# Side-chain changes in a nanobody designed against toxin CcdB

The target was toxin CcdB from Sphingomonadaceae.

Target sequence: MARFDVYRLSDGALALDCQADFLDEISTRFIAPLLPPGDAPPANGHLNPIFEVDGERLVMVTQFATAVRAAELKRRIISLDYEHLRIIRAIDVLTGSG

Starting nanobody, numbered sequentially rather than by an antibody scheme: QVQLQESGGGLVQPGGSLRLSCAASGFTVSDYRMSWVRQAPGEGREWVSDITASDGSTFYADSVKGRFTIARDNVKNTLYLLMDSLKSDDTAVYYCARYVVSSRFGPGSNSHWGQGTQVTVSS

Modelled complex:
């Protein structure tokens, strides 16, 4: 499992893994959910970037970020590592650095 | 208005087969990632299968891979789950969903679920 991989969780939700790779020994992962635009809160600029996942446009809902147990990350879908600058910016906006 | 209606559940013996249907209205099933999830008594929801909006690629939980098949009929706007070689562990209420949202993400997130259809695998 690697930072900025998209996972399907055990309950079926899609999540973006935002945790640094050197912290893989911790039993939890810091994730942000990915939701279709019609099911997400109104997007807020750089806080809520939109990515394509298997041909579907999904919003990173950064303000809903949470920790889940690593065992909940059941199936890797794709990597969004190539979008790392937009993901990092969204997290920085949430935390007041961006 | 988005609506989903599951049907086709029932009582079957181990090794049996069922076909679940999910009739959709208010949206086109091929425009969205569609899922089957299930919930056994006293347990949380378990993801079963996806079919993607784009090319219709399919994905399965390890517990059902090789036994279950997700399919859609775009003419009837209907999602299917074909279940073979059923086991007692498959006993659950089965739901179809347009994009599954976890309750752990709090109140601003939504899923569109049907009412569910009961599958019981018992001798």
């Amino acid at each position: 499992m690697a930072r900025f991989d998209v996972y399907r969780l055990s309950d079926g939700a899609l999540a973006l893994d935002c945790q640094a790779d050197f912290l893989d020994e911790i039993s939890t992962r810091f994730i942000a959910p990915l939701l279709p635009p019609g099911d997400a809160p109104p997007a807020n600029g750089h806080l809520n970037p939109i990515f394509e996942v298997d041909g579907e446009r999904l919003v990173m809902v950064t303000q809903f970020a949470t920790a889940v147990r690593a065992a909940e990350l059941k199936r890797r879908i794709i990597s969004l590592d190539y979008e790392h600058l937009r993901i990092i910016r969204a997290i920085d906006v949430l935390t007041g650095s961006g | 208005q988005v609506q989903l209606q599951e049907s086709g559940g029932g009582l079957v013996q181990p090794g049996g087969s069922l076909r679940l249907s999910c009739a959709a209205s208010g949206f086109t099933v091929s425009d969205y990632r569609m899922s089957w999830v299930r919930q056994a008594p006293g347990e949380g929801r378990e993801w079963v299968s996806d079919i993607t909006a784009s090319d219709g690629s399919t994905f399965y939980a390890d517990s059902v891979k090789g036994r279950f098949t997700i399919a859609r009929d775009n003419v009837k706007n209907t999602l299917y789950l074909l279940m073979d070689s059923l086991k007692s562990d498959d006993t659950a209420v089965y739901y179809c969903a347009r994009y599954v949202v976890s309750s752990r993400f709090g109140p601003g997130s939504n899923s569109h679920w049907g009412q569910g259809t009961q599958v019981t695998v018992s001798s």

All structures and binding outcomes here were predicted by computer, and none was measured in an assay.

## 1. Asp50Tyr

The first candidate replaced binder Asp50, in CDR2, with tyrosine. The starting design had no reliable pose, so the aspartate had no contacts to assign. With Asp50Tyr, predicted binding came out weaker than for the starting design. The variant could not be placed reliably either, leaving the loss without a structural explanation.

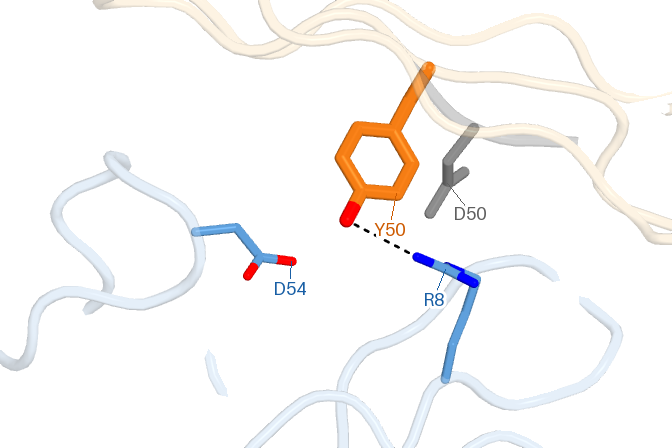
Binder change Asp50Tyr near target Arg8 and Asp54, with the old side chain in gray, the new one in orange and target residues in blue. Each close-up shows one of several predicted models, with close polar atoms joined by dashes; the text follows the consensus of the predictions, so the two can differ.

## 2. Thr52Glu

Again from the starting design, binder Thr52 in CDR2, whose partners were likewise undefined, became glutamate. Affinity was predicted to increase greatly.

The nanobody now took up a well-defined pose, with its Glu52 lying against target Arg75 and forming a salt bridge to it. Glutamate offers reach and a negative charge that threonine lacks, and this pairing probably outweighed any repulsion from nearby target Asp54. Thr52Glu was carried forward.

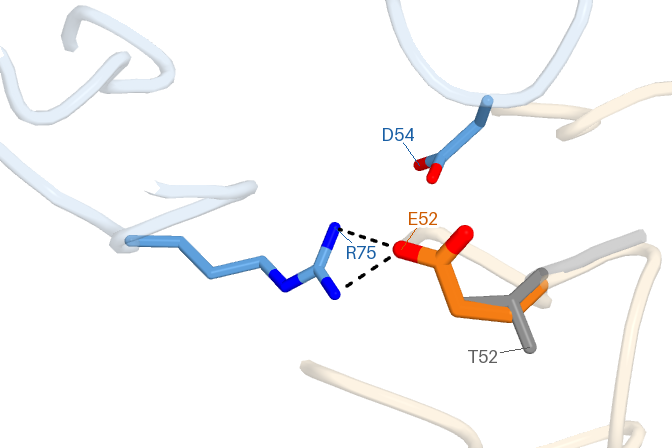
Thr52Glu with target Asp54 and Arg75, the old binder superimposed on the new pose.

## 3. Phe59Ala

Binder Phe59, a CDR2 residue resting against target Arg75, was cut back to alanine. The computed verdict was a loss of binding relative to the Thr52Glu design. Ala59 still touched that arginine, but a methyl group presumably covered its flat guanidinium group less well than an aromatic ring had. Phenylalanine stayed.

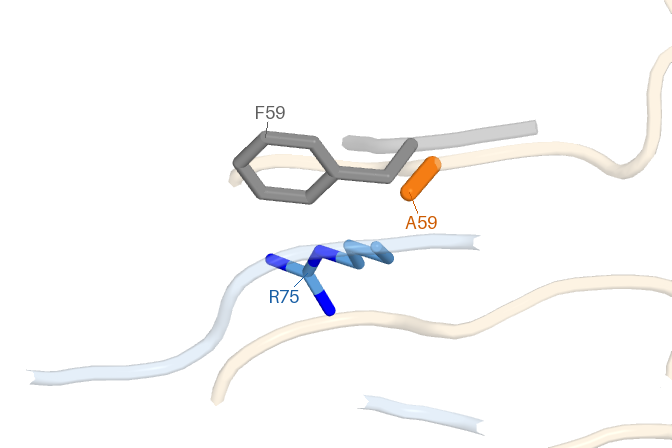
Phe59Ala beside target Arg75.

## 4. Arg33Met and Ser109Glu

This candidate changed binder Arg33 in CDR1 to methionine and Ser109 in CDR3 to glutamate. Arg33 had contacted target Asp54 and Ile77, forming a salt bridge with the aspartate while sitting close to target Arg8 and Arg75. Ser109 had made a backbone hydrogen bond to target Asp39. Versus the best design so far, the variant was predicted to be the stronger binder.

Binder Met33 kept the packing against target Asp54 and Ile77, while Glu109 only grazed target Asp39. Binder Ala53 gained a backbone hydrogen bond to target Asp54, and binder Phe105 lost contact with target Phe64. Removing a positive charge beside the target's arginines may have been worth more than the lost salt bridge, although neither change was tested alone. Both joined Thr52Glu in the best design so far.

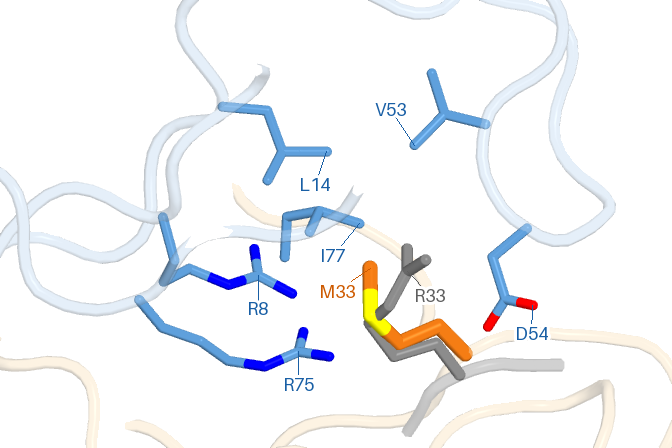
Arg33Met among target Arg8, Asp54, Arg75 and Ile77.

## 5. Glu52Lys and Tyr99Gly

Binder Glu52, the salt-bridge partner of target Arg75, became lysine, and CDR3 Tyr99, which lay against target Pro36 and Leu58, became glycine. When the pair was tried, modelled binding dropped.

Binder Lys52 instead contacted target Asp54 and hydrogen-bonded to the backbone of target Ile77, while Gly99 made little contact. Target Arg75 lost its salt bridge to binder Asp50 and picked up binder Tyr60 and Asp62. Binder Phe105 also came away from target Leu9 and Ile31. The reversed charge, the missing ring or both could have been responsible, and neither change was kept.

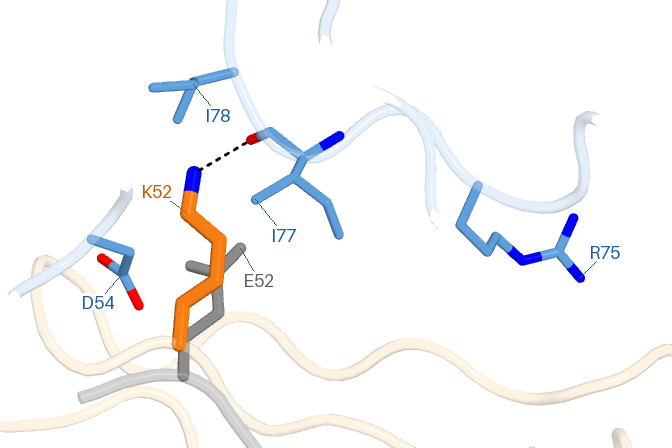
Glu52Lys with target Asp54, Arg75, Ile77 and Ile78.

## 6. Phe59Arg and Phe105Thr

Binder Phe59, against target Arg75, became arginine, and CDR3 Phe105 became threonine. The Phe105 ring had nestled among target Leu9, Ala13, Ile31, Pro33 and Thr66. With these changes, predicted binding came out far weaker than for the best design so far.

No dependable pose remained. Threonine was probably too small and polar for that mostly hydrophobic patch, and the new arginine may have repelled target Arg75, but the effects could not be separated.

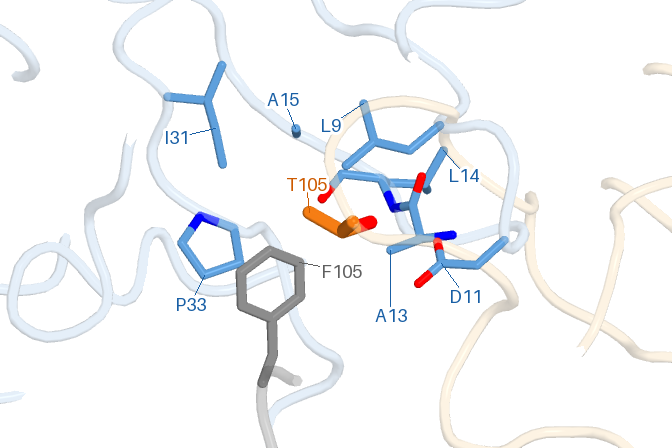
Phe105Thr overlaid on the earlier design's pose, with target residues including Leu9, Ala13, Ile31 and Pro33.

## 7. Asp50Ile and Tyr99Pro

Isoleucine replaced binder Asp50, which formed salt bridges with target Arg8 and Arg75, and proline replaced binder Tyr99, next to target Pro36 and Leu58. Affinity was expected to decrease sharply as a result.

The nanobody no longer had a convincing placement. Isoleucine cannot balance the arginines' charge, and proline restricts the backbone near the base of CDR3, so either might have undone the interface.

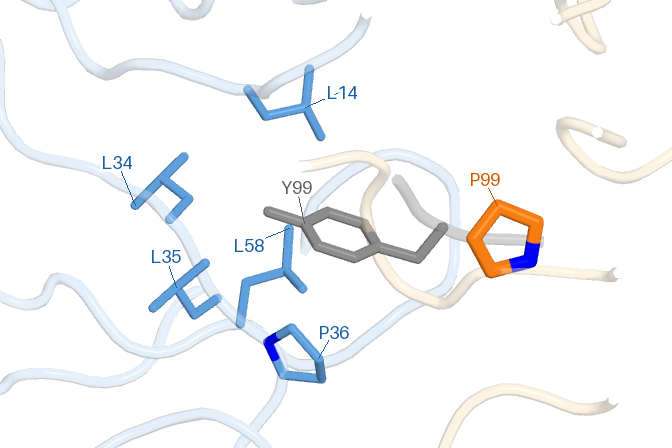
Tyr99Pro with target Leu14, Leu34, Leu35, Pro36 and Leu58.

## 8. Met33Lys and Arg104Asn

Binder Met33, in contact with target Asp54 and Ile77, became lysine. In CDR3, Arg104, which formed salt bridges with target Asp11 and Glu72, became asparagine. The prediction for this pair was a large loss of binding.

The pose became uncertain. Plausibly, lysine brought positive charge back beside the target's arginines while asparagine removed it from an acidic patch that favored it.

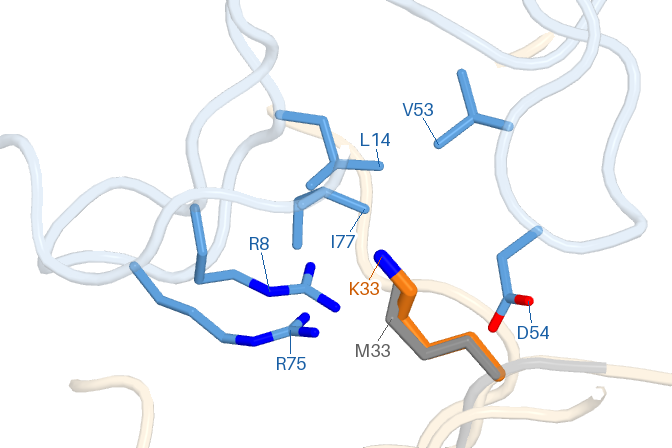
Met33Lys superimposed on the earlier design's pose, near target Arg8, Asp54, Arg75 and Ile77.

## 9. Met33Gln and Val100Asn

Here binder Met33, against target Asp54 and Ile77, became glutamine, and CDR3 Val100, against target Gly12, became asparagine. Compared with the best design so far, this was modelled as the weaker binder.

Binder Gln33 still touched target Asp54 and added a hydrogen bond to target Arg75, but no longer packed against target Ile77. Asn100 only skimmed the surface. Despite some new packing by binder Asp50, Val101 and Ser102, trading nonpolar side chains for amides probably cost hydrophobic contact at one or both sites.

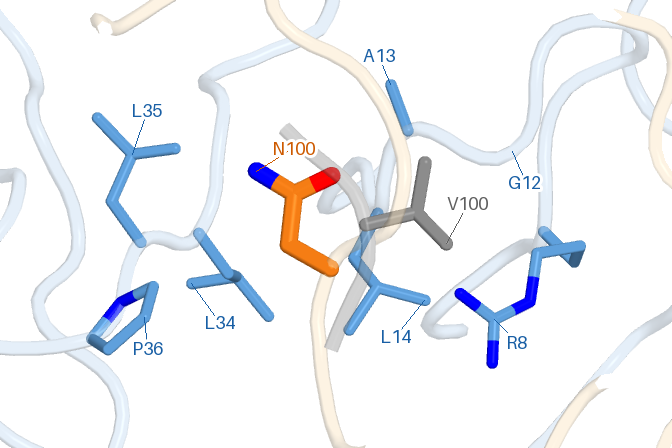
Val100Asn with target residues including Gly12, Ala13, Leu14 and Pro36.

## 10. Asp31Ser

Binder Asp31 in CDR1, only in glancing contact with target Asp54 and Gly55, was changed to serine. Modelled binding held about steady. Serine was just as loosely engaged, suggesting that this position contributed little, although binder Phe105 lost its contact with target Leu9. The change was not adopted.

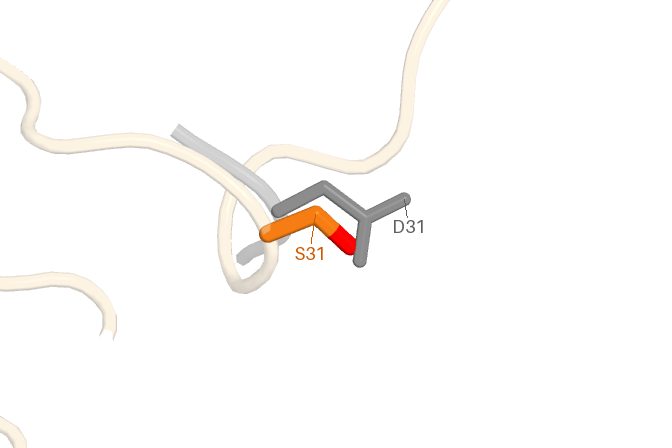
Asp31Ser, with no target residue near enough to be drawn.

## 11. Phe59Gln and Arg104His

Glutamine replaced binder Phe59 beside target Arg75, and histidine replaced binder Arg104, the partner of target Asp11 and Glu72. With both in place, computed binding came out much weaker than for the best design so far.

Binder Gln59 still lay against target Arg75, but His104 scarcely reached target Asp11 and made no salt bridge. Histidine is shorter than arginine and mostly neutral, which could explain the loss, though removing the ring at binder position 59 may have contributed.

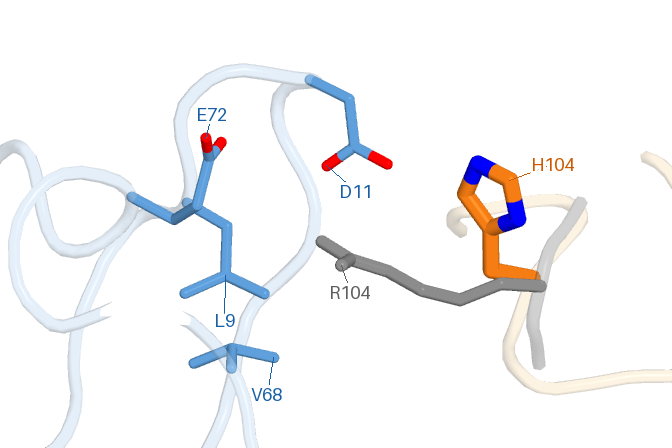
Arg104His with target Leu9, Asp11, Val68 and Glu72.

## 12. Asp50Gly

This candidate changed only binder Asp50, the partner of target Arg8 and Arg75, to glycine. Affinity was predicted to fall steeply, and no trustworthy pose was found. This isolated the importance of the aspartate, most likely for its salt bridges, although glycine's flexibility could also have played a part.

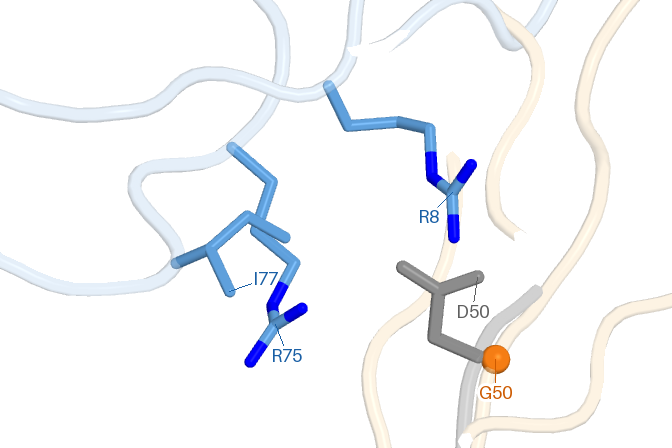
Asp50Gly laid over the earlier design's pose, with target Arg8, Arg75 and Ile77.

## 13. Tyr99Ile

Binder Tyr99, which leaned on target Pro36 and Leu58, became isoleucine. The computed call was essentially no change in binding.

Ile99 kept the contact with target Pro36 and touched target Glu56 in place of Leu58. A bulky nonpolar side chain apparently sufficed here, without a ring or hydroxyl. The best design so far retained tyrosine.

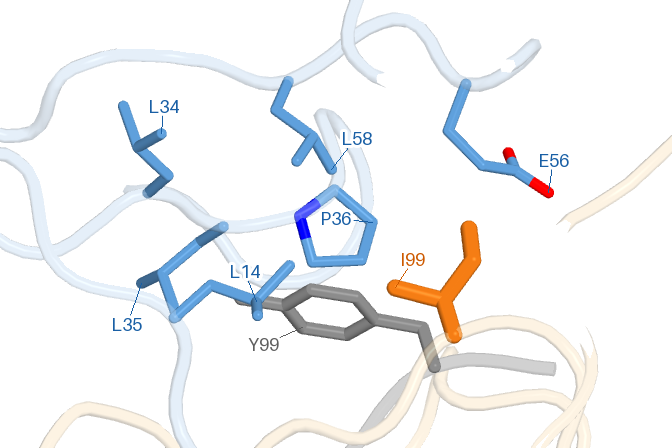
Tyr99Ile near target Pro36, Glu56 and Leu58.

## 14. Glu52Tyr and Arg104Tyr

Tyrosine replaced both binder Glu52, paired with target Arg75, and binder Arg104, paired with target Asp11 and Glu72. Versus the best design so far, this variant was expected to be a far weaker binder.

Binder Tyr52 lay against target Asp54 and Ile77, hydrogen-bonding to the latter's backbone, while Tyr104 merely brushed target Thr66. Binder Asp50 also lost its bridge to target Arg75, and binder Phe105 exchanged target Leu9 and Ala13 for Phe64. The new packing seemingly could not make up for losing charge pairs in both CDR2 and CDR3.

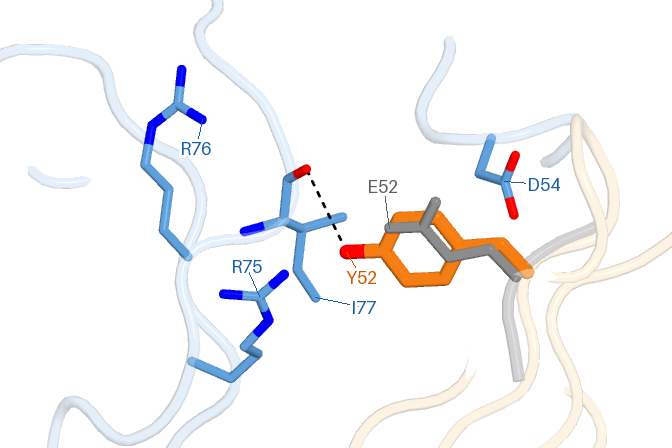
Glu52Tyr with target Asp54, Arg75, Arg76 and Ile77.

## 15. Gly108Leu

Binder Gly108 in CDR3, which hardly met target Asp39, became leucine. Binding stayed roughly level in the model.

Leu108 found no consistent partner on the target, which probably explains why the extra bulk made little difference. Elsewhere, binder Met33 gained contact with target Leu14. The change was not carried forward.

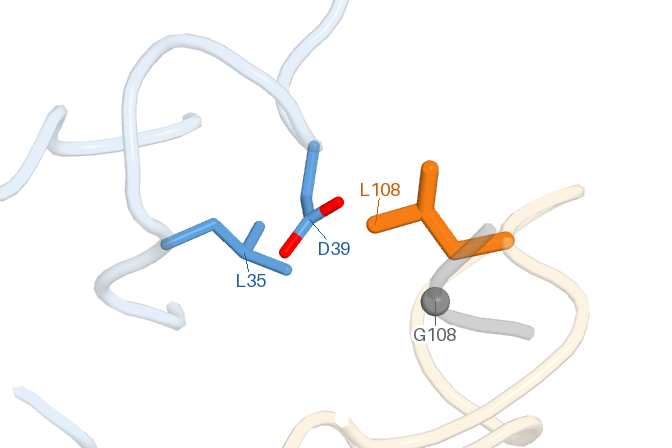
Gly108Leu with target Leu35 and Asp39, the old binder overlaid on the new pose.

## 16. Glu52His and Ala53Arg

In CDR2, binder Glu52 became histidine and Ala53 became arginine. The glutamate had paired with target Arg75, and the alanine's backbone had hydrogen-bonded to target Asp54. With these changes, predicted binding came out far below that of the best design so far.

Binder His52 contacted target Asp54 and Ile77 rather than Arg75. Binder Arg53 kept the backbone bond and added packing against target Asp54 and Gly55. The missing salt bridge was a likely cause, consistent with the other replacements of Glu52, but each of those also came with a second change.

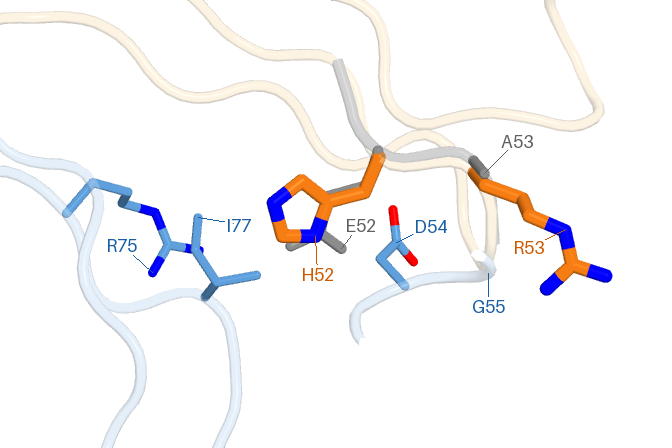
Glu52His and Ala53Arg with target Asp54, Gly55, Arg75 and Ile77.

## 17. Ser54His

Binder Ser54 in CDR2, whose backbone hydrogen-bonded to target Asp54, became histidine. Affinity was predicted to stay about where it was.

His54 made no lasting target contact. Binder Ala53 also lost its bond to target Asp54, and binder Phe105 lost touch with target Leu9 and Ile31. The contacts did not explain why this cost so little, and serine was retained.

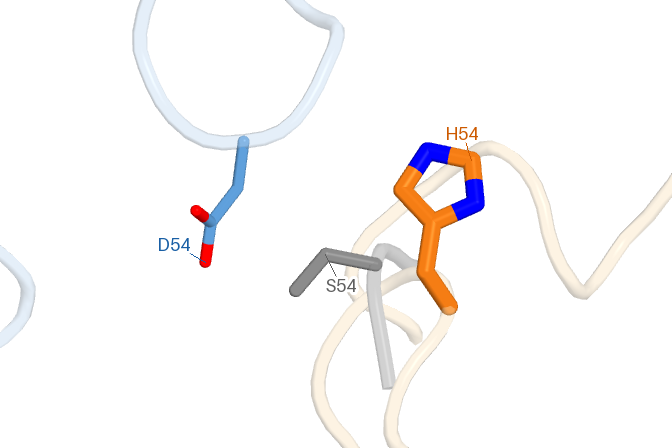
Binder change Ser54His beside target Asp54.

## 18. Asp50Thr

Threonine replaced binder Asp50, which bridged target Arg8 and Arg75. The modelled result was a large loss of binding, with no reliable pose.

Threonine is polar and close to aspartate in size, yet it fared much as glycine had. That pointed to the negative charge as the feature this site needed.

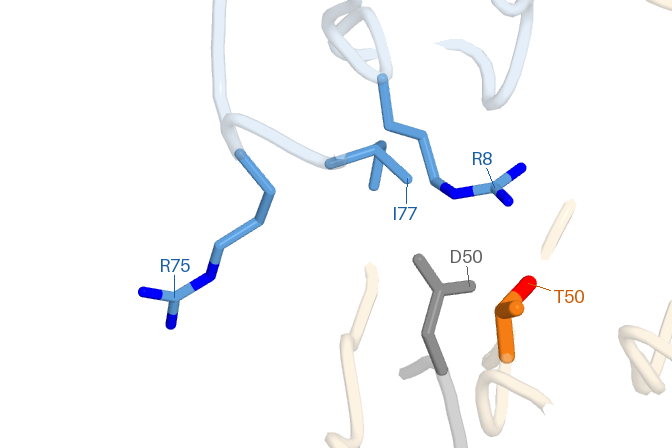
Asp50Thr with target Arg8, Arg75 and Ile77.

## 19. Phe59Tyr

Binder Phe59, lying against target Arg75, became tyrosine. Versus the best design so far, the variant was predicted to bind about equally well.

Tyr59 preserved that contact, and binder Ser102 gained packing against target Asp11. Together with the alanine result, this suggested that the ring was useful and an added hydroxyl merely tolerated. Phenylalanine was kept.

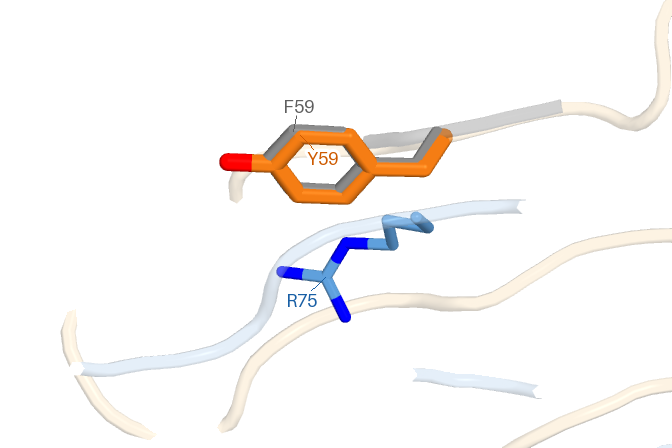
Phe59Tyr beside target Arg75.

## The best design and what the predictions favored

The overall best was candidate 4, carrying Arg33Met, Thr52Glu and Ser109Glu. It was predicted to bind far better than the starting nanobody, with a confidently modelled interface.

Final sequence: QVQLQESGGGLVQPGGSLRLSCAASGFTVSDYMMSWVRQAPGEGREWVSDIEASDGSTFYADSVKGRFTIARDNVKNTLYLLMDSLKSDDTAVYYCARYVVSSRFGPGENSHWGQGTQVTVSS

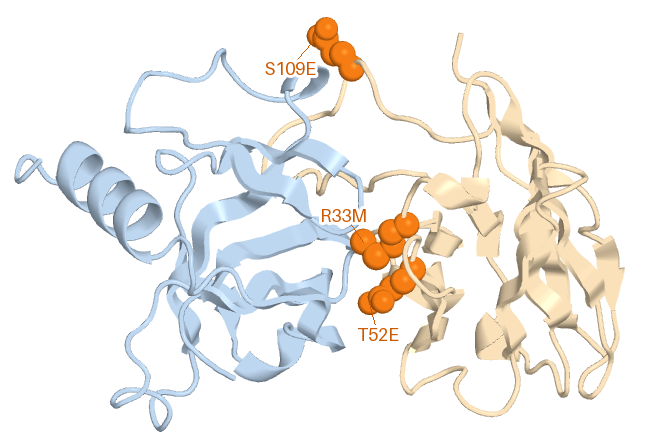
The whole final complex, with the target in pale blue, the binder in pale orange and side chains that differ from the start as orange spheres.

Above all, the predictions favored acidic side chains facing target Arg8 and Arg75. Binder Asp50 paired with both and Glu52 with Arg75, and single changes supported each. Around them, the predictions favored an aromatic ring at binder position 59 and, on evidence from paired changes only, an uncharged, nonpolar residue such as methionine at 33. Binder framework residue Trp47 also lay against these arginines but was never varied.

In CDR3, the favored arrangement had binder Arg104 facing target Asp11 and Glu72, and binder Phe105 covering the hydrophobic patch around target Ala13, Ile31 and Pro33. Every candidate replacing either lost heavily in predicted binding, though always alongside another change. Binder position 99 accepted tyrosine or isoleucine against target Pro36, while the salt bridge from binder Arg98 to target Glu56 went untested. Binder positions 31, 54 and 108 each tolerated the one replacement tried, and Glu109 had no demonstrated benefit of its own.

The predictions argued most clearly against removing the binder's negative charge at 50 or 52, or shrinking the ring at 59 to a methyl group. More tentatively, they disfavored a positive charge at 33, amides at 33 and 100 together, glycine or proline at 99, a neutral residue at 104 and a small polar one at 105.